The target is an acetyltransferase from Alteromonadaceae, possibly a single domain of the protein, with the sequence: MIDIHIISAEQTLAIRQQVLWPSHDLAFCRVPEDDTGEHYGAYLNGKLIMVASLFTSGNEIRLRKFACLPEHQAKGYGSKMLNYMVEQQAGKPLTSFWFDARCSAIGFYQRLGFLVTSEVFDKHGVAYVKMAKAL

Its site combines strands, helices and loops. It includes a loop from Trp21 to His24, a strand bearing Arg62, Arg64, Lys65 and Phe66, a stretch from Pro70 to Gly76, Arg102 and the helix that follows it, and a turn around His124.

The starting design is a 76-residue minibinder with three helices and a C-terminal loop: SDEEAYELTREYRRRIYALKHLLRENRGDPAARRRLKRRIQALEMELFRRLIEITGSKRMAETIMAGSMPDQDYGR

Predicted structure:
């Protein structure tokens, strides 16, 4: 059973570093908008295993830097975390929850109710689409 | 096995990361960049195919490719 709650931007850095940028220091792992972001952590037996960050712009909220320790991936925790974060936006003046998704992972997000909302684009050599869910 | 799938994913991600570094080194060479992007794309699709084989499940492979990381880049 995982426990999901708000954490600080600083608390995201270790997992961002280990999962996204293992060859860089923690300072590199900061996102410019972190000070205004809404950051989430998932804990398993008191250990932080997964992080994600949400950034509001107008009536849209964007998911970035969704990272889970490798040994805890593909166990349904990502789905639970994503669903939890979407649920936390209820009652806010937001109309769309969105992110960039690898094309190879579209099926995963579609099964969670996200729709493809863009043409395919290149992101550092990898094919991506924008995906969104109405709020 | 699960461990085999995760080790394979880490191996492919390291190779792709190195190629993305080369993309930055070749900003002024469109032909080189197209070749690098094609290679990156090929590795991504090869990883996906191999994950399907290892896990026996397209759904599991898609989940691993998502990796709980919908937006993975080293831009800030």
């Amino acid at each position: 059973m995982i426990d999901i709650h708000i954490i600080s931007a600083e608390q995201t850095l270790a997992i961002r570093q280990q999962v996204l940028w293992p060859s860089h220091d923690l300072a590199f792992c900061r996102v410019p908008e972190d000070d205004t972001g809404e950051h989430y952590g998932a804990y398993l037996n008191g250990k932080l295993i997964m992080v994600a960050s949400l950034f509001t712009s107008g009536n849209e909220i964007r998911l970035r830097k969704f990272a889970c320790l490798p040994e805890h991936q593909a166990k349904g925790y990502g789905s639970k975390m994503l669903n939890y974060m979407v649920e936390q936006q209820a009652g806010k003046p937001l109309t769309s929850f969105w992110f960039d998704a690898r094309c190879s992972a579209i099926g995963f997000y579609q099964r969670l109710g996200f729709l493809v909302t863009s043409e395919v684009f290149d992101k550092h050599g990898v094919a991506y689409v924008k995906m969104a869910k109405a709020l | 096995s699960d461990e085999e799938a995760y080790e394979l994913t880490r191996e492919y991600r390291r190779r792709i990361y190195a190629l993305k570094h080369l993309l930055r080194e070749n900003r002024g060479d469109p032909a080189a960049r197209r070749r690098l992007k094609r290679r990156i794309q090929a590795l991504e699709m090869e990883l996906f195919r191999r994950l399907i084989e290892i896990t026996g499940s397209k759904r599991m492979a898609e989940t691993i490719m998502a990796g709980s990381m919908p937006d993975q880049d080293y831009g800030r």

All structures and effects are computed rather than measured, each effect coming from a comparison of predicted interfaces. Every candidate is built on the running best and judged against it.

In the Ile64Met variant, the predicted interaction with the target is strengthened. On binder helix 3, isoleucine only grazes target Ala74, while methionine lightly brushes Gln73 as well. Elsewhere, binder Tyr17 gains packing against target Trp21, and binder Asp73 loses a salt bridge to target Lys65. These small shifts do not clearly explain the gain. Met64 is carried forward.

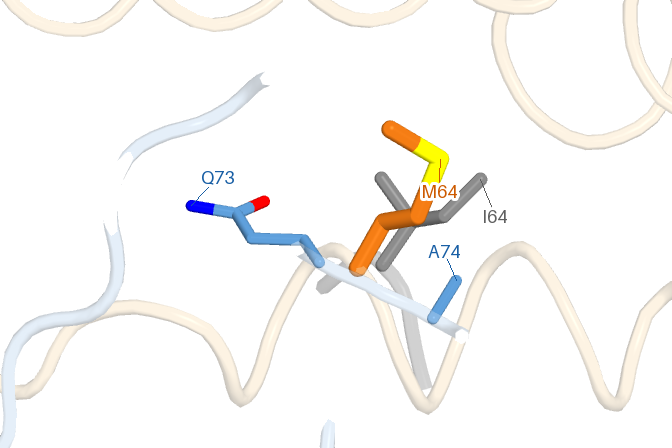
Ile64Met beside target Gln73 and Ala74, with the old side chain gray, the new one orange and target residues blue. Only one of the repeated predictions is pictured each time, with dashes for its possible hydrogen bonds; only those that persist from model to model count as bonds in the text.

For Leu23Tyr with Glu62Gln, the computed verdict is strongly detrimental. In the running best, Leu23 rests against target His124 and Glu62 forms a salt bridge with target Arg111, but the candidate cannot be placed reliably. Either the added bulk or the lost charge could be responsible.

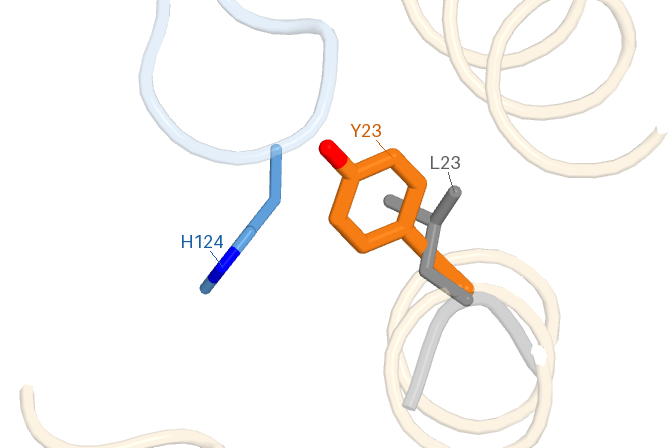
Leu23Tyr overlaid on the earlier pose, with target His124.

If Tyr17Asp and Gln72Ser are made, the binder is predicted to bind far better. Tyr17 on helix 1 offers a hydrogen bond to target His24, whereas aspartate bonds to His24 and to both the side chain and backbone of Ser23, while lying against Trp21 and Pro22. A compact carboxylate seems to suit this loop's hydrogen-bond donors, and binder His21 also gains a bond to target His24. In the binder's tail, Ser72 settles against target Lys123 and His124, which glutamine only skims, and adds a backbone hydrogen bond to His124. The two contributions cannot be separated, and both substitutions are kept.

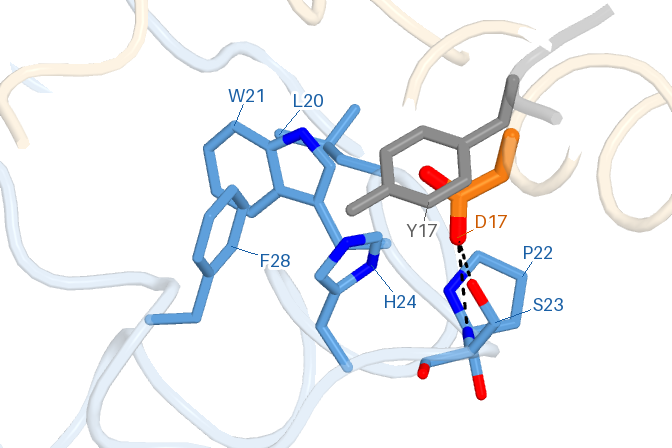
Tyr17Asp with target Trp21, Pro22, Ser23 and His24.

In the Arg10Glu variant, the modelled interaction is greatly weakened. Both side chains reach from helix 1 to target Pro70, but only arginine forms a salt bridge with target Glu71. Reversing the charge probably turns an attraction into a repulsion.

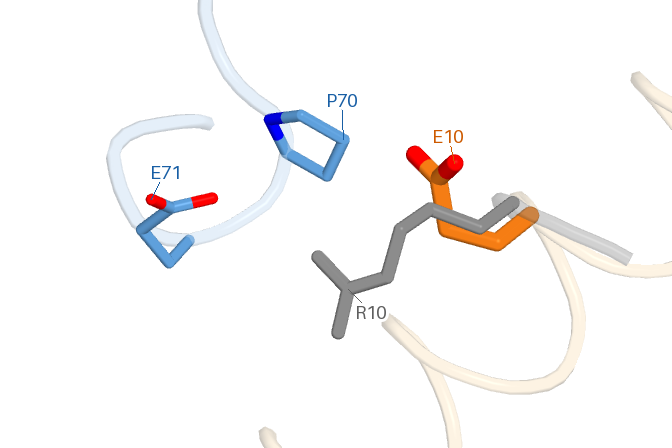
Arg10Glu with target Pro70 and Glu71.

The prediction for Met69Phe is strongly unfavorable. Methionine in the binder's tail nestles among target Leu63, Arg64, Phe66, Phe99 and Tyr109, and its backbone pairs with that of Lys65 and Phe66. Phenylalanine gives up all of this and contacts target Arg102 instead, suggesting that a rigid ring cannot fit where the flexible chain does.

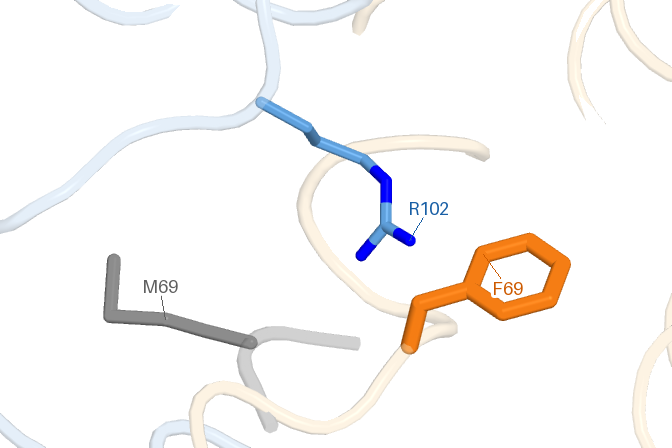
Met69Phe with target Arg102, the old binder overlaid on the new pose.

If Asp17Pro and Asp71Glu are made, binding is expected to be far worse. Proline lacks the hydrogen-bonding side chain of Asp17 and keeps no stable contact with the target. In the tail, Asp71 forms salt bridges with target Arg64 and Lys65, whereas the longer glutamate merely grazes Tyr128. Two polar anchors disappear together, so neither substitution can be blamed alone.

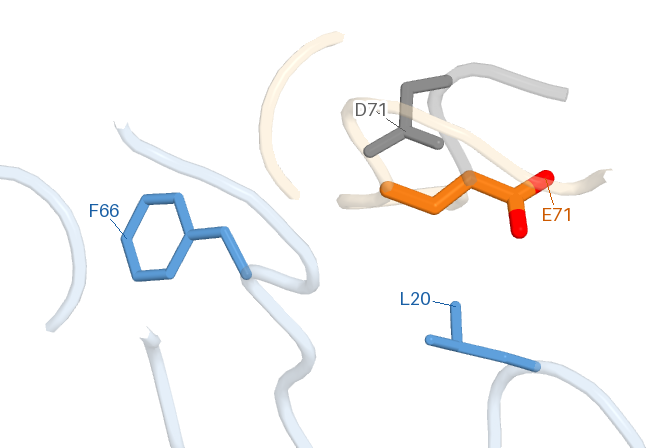
Asp71Glu with target Leu20 and Phe66, the old binder overlaid on the new pose.

In the Arg24Tyr variant, the predicted interaction is much weaker. Arginine on helix 1 donates a hydrogen bond to target His24 and lies against Phe28, while tyrosine makes no lasting contact. Binder Asp17 also loses its bond to His24, so the long, flexible arginine may help organize the network around this loop.

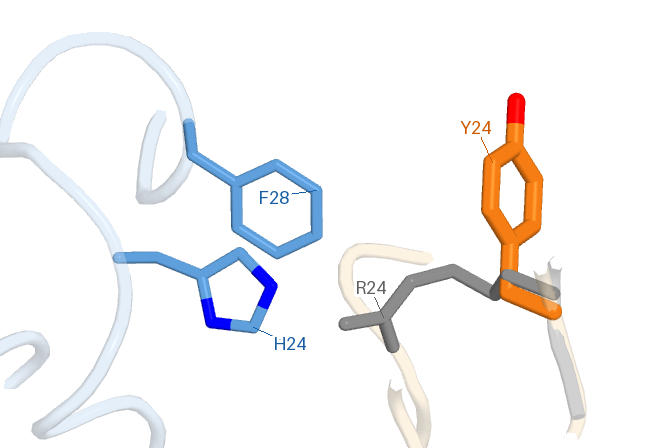
Arg24Tyr with target His24 and Phe28.

For Tyr6His with His21Arg, both on helix 1, the computed effect is severely detrimental. Tyr6 lies against target Pro70 and Glu71, while histidine keeps only Pro70 and bonds to its backbone. At binder position 21, the hydrogen bond moves from target His24 to Ser23. The salt bridge from binder Arg10 to target Glu71 also breaks, and the new bonds apparently do not compensate.

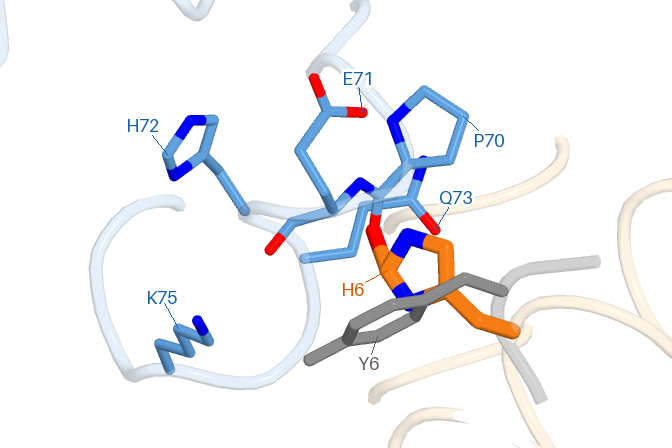
Tyr6His with target Pro70, Glu71 and their neighbors.

If Glu62Arg and Asp73Ala are made, the binder is predicted to bind much more poorly. The first puts a positive charge where glutamate pairs with target Arg111, and the second removes the tail carboxylate that pairs with target Arg62 and Lys123. No dependable complex emerges, plausibly because the binder matches these basic patches less well.

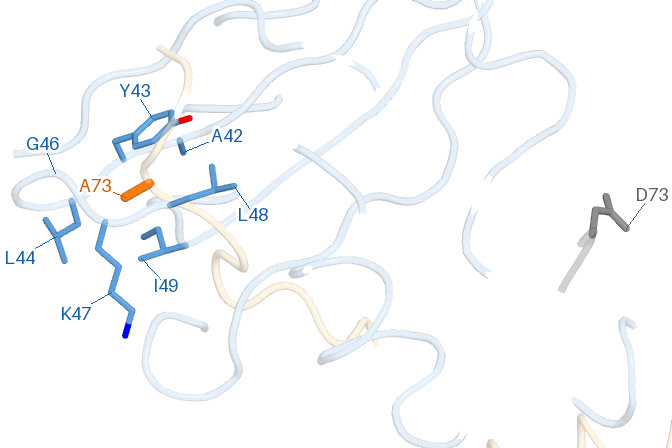
Asp73Ala overlaid on the earlier pose, with target Tyr43, Leu44, Lys47 and their neighbors.

In the Glu44Phe variant, the modelled interaction is sharply weakened. Glutamate on helix 2 forms a salt bridge with target Arg102 and touches Val126. With phenylalanine the binder's position becomes uncertain, which suggests that nonpolar bulk cannot replace the charge pair.

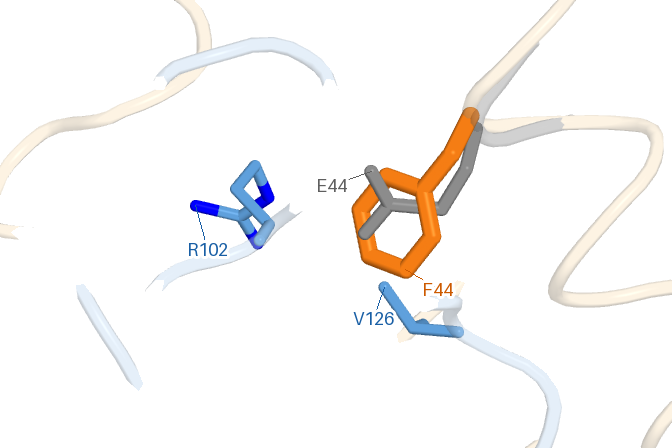
Glu44Phe overlaid on the earlier pose, with target Arg102 and Val126.

The computed verdict on Arg10Ile with Glu44Leu is strongly detrimental. Hydrophobic side chains replace the salt-bridge partners of target Glu71 and Arg102, and no reliable binding mode remains. This agrees with the single substitutions at both positions, although each one's share is unknown.

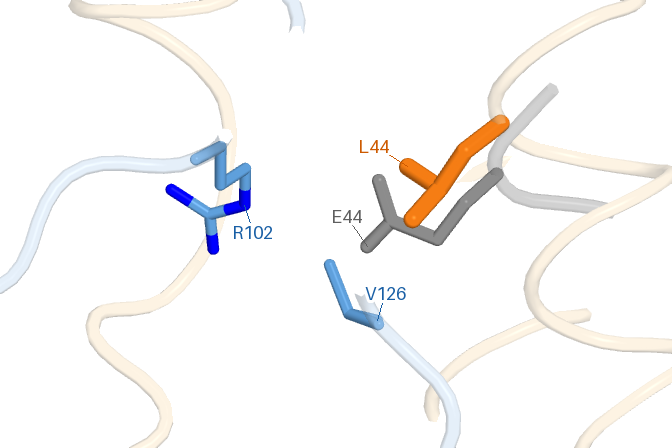
Glu44Leu with target Arg102 and Val126.

If Tyr6Trp and His21Arg are made, much weaker binding is expected. The larger ring shifts from target Pro70 and Glu71 to Gln73 and Ala74, and Arg21 only skims target Ser23 where histidine bonds to His24. Both candidates containing His21Arg fare badly, which casts suspicion on it, but both also alter position 6.

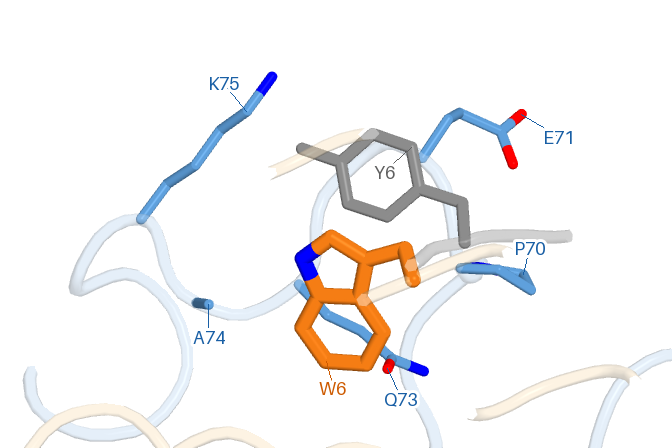
Tyr6Trp with target Pro70, Glu71, Gln73 and Ala74.

In the variant with Tyr6Ala and Thr63Glu, the predicted interaction is strengthened. Alanine still touches target Pro70 and Glu71, so the ring appears dispensable. On helix 3, Glu63 keeps threonine's packing against target Ala74 and Phe108 and adds hydrogen bonds to the backbone of Lys75 and Gly76. Backbone amides are good partners for a carboxylate, though neither substitution is tested alone. Both enter the running best.

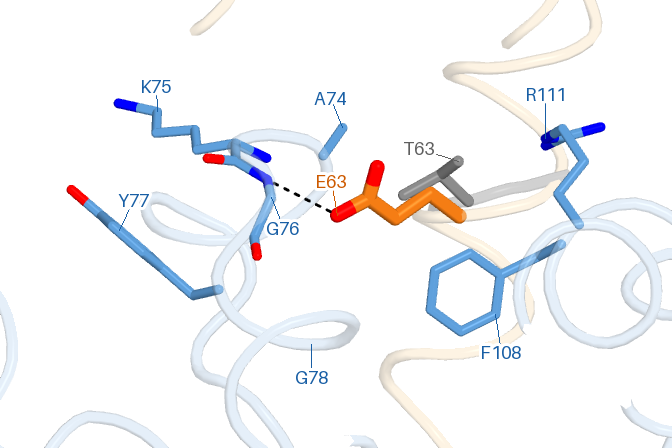
Thr63Glu with target Ala74, Lys75, Gly76 and Phe108.

For Glu62Tyr with Glu63Gln, the prediction is strongly unfavorable. Helix 3 loses both the charge that pairs with target Arg111 and the carboxylate that meets the backbone of Lys75 and Gly76. The candidate has no trustworthy placement, suggesting that at least one of these acids is important.

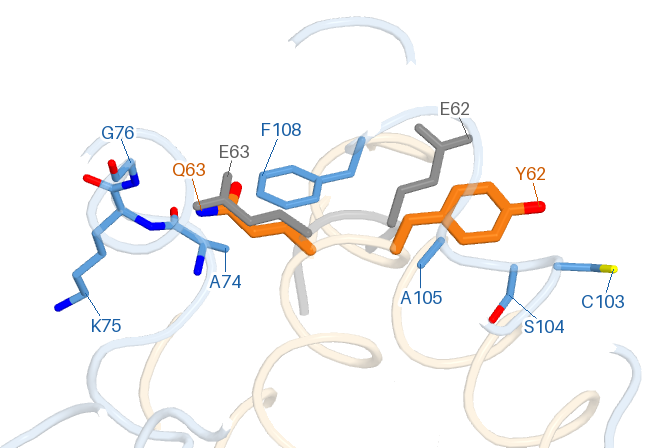
Glu62Tyr and Glu63Gln overlaid on the earlier pose, with target Ala74, Lys75, Gly76 and Phe108.

If Glu63Trp is made, the binder is expected to bind far worse. Tryptophan spreads across target Phe66, Cys68, Gln73, Gly78 and Phe108 and bonds to the backbone of Gln73, but gives up the bonds to Lys75 and Gly76. Broader packing seems a poor exchange for that polar fit.

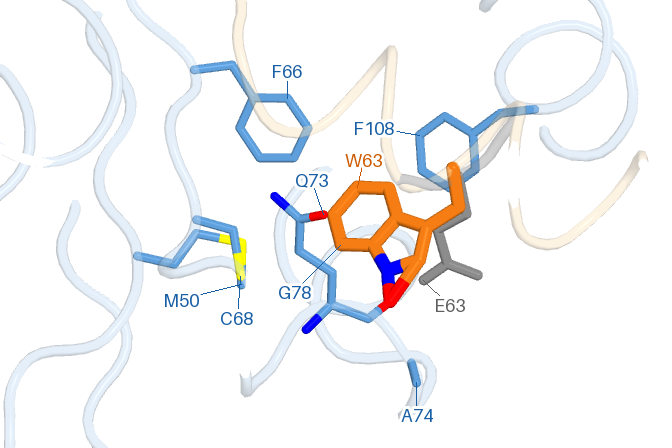
Glu63Trp with target Phe66, Cys68, Gln73 and Phe108.

In the Met65Asp variant, the computed interaction is greatly weakened. Methionine on helix 3 lies against target Arg102 and Ser104, with its backbone bonded to Arg102. Aspartate leaves the binder without a well-defined position despite the nearby positive charge, so nonpolar packing probably matters more here.

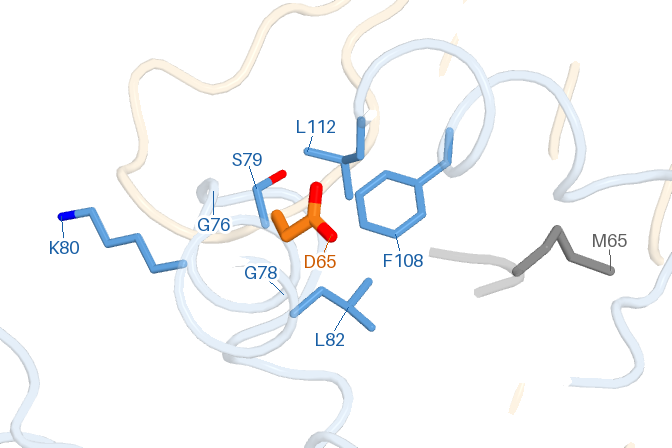
Met65Asp overlaid on the earlier pose, with target Gly78, Ser79, Leu82 and Phe108.

For Ala18Ser, the predicted effect is inconsequential. Serine on helix 1 turns a marginal contact with target Ser23 into a hydrogen bond, while binder Glu63 loses its bond to target Lys75. The two changes may offset each other, and the running best retains alanine.

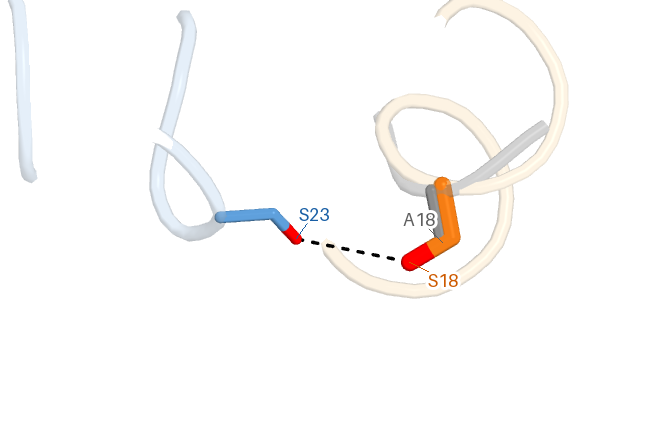
Ala18Ser with target Ser23.

The best design overall carries Tyr6Ala, Tyr17Asp, Thr63Glu, Ile64Met and Gln72Ser. It has a confidently modelled interface and is predicted to bind far better than the start. Its sequence is: SDEEAAELTREYRRRIDALKHLLRENRGDPAARRRLKRRIQALEMELFRRLIEITGSKRMAEEMMAGSMPDSDYGR

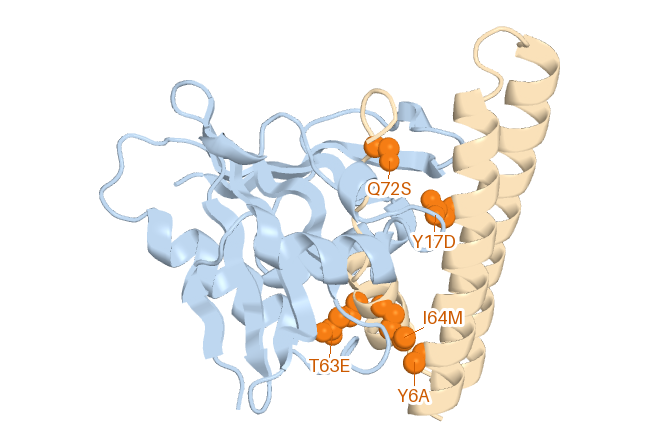
The final complex, with the target pale blue, the binder pale orange and side chains that differ from the start as orange spheres.

Against this target, the predictions favor carboxylates facing the hydrogen-bond donors of its loops: Asp17 at target Ser23 and His24, supported by binder His21 and Arg24, and Glu63 at target Lys75 and Gly76. They also favor matched charges, with Arg10 opposite target Glu71 and Glu44 opposite target Arg102. Paired substitutions suggest the same for binder Glu62, Asp71 and Asp73, which face basic residues. Flexible methionines are preferred at binder positions 64, 65 and 69, and small residues suffice at 6, 18 and 72. The changes to avoid, by these predictions, are reversing or removing the paired charges, putting an acid at position 65, and placing aromatic rings at 24, 44, 63 or 69, even where a ring adds contacts.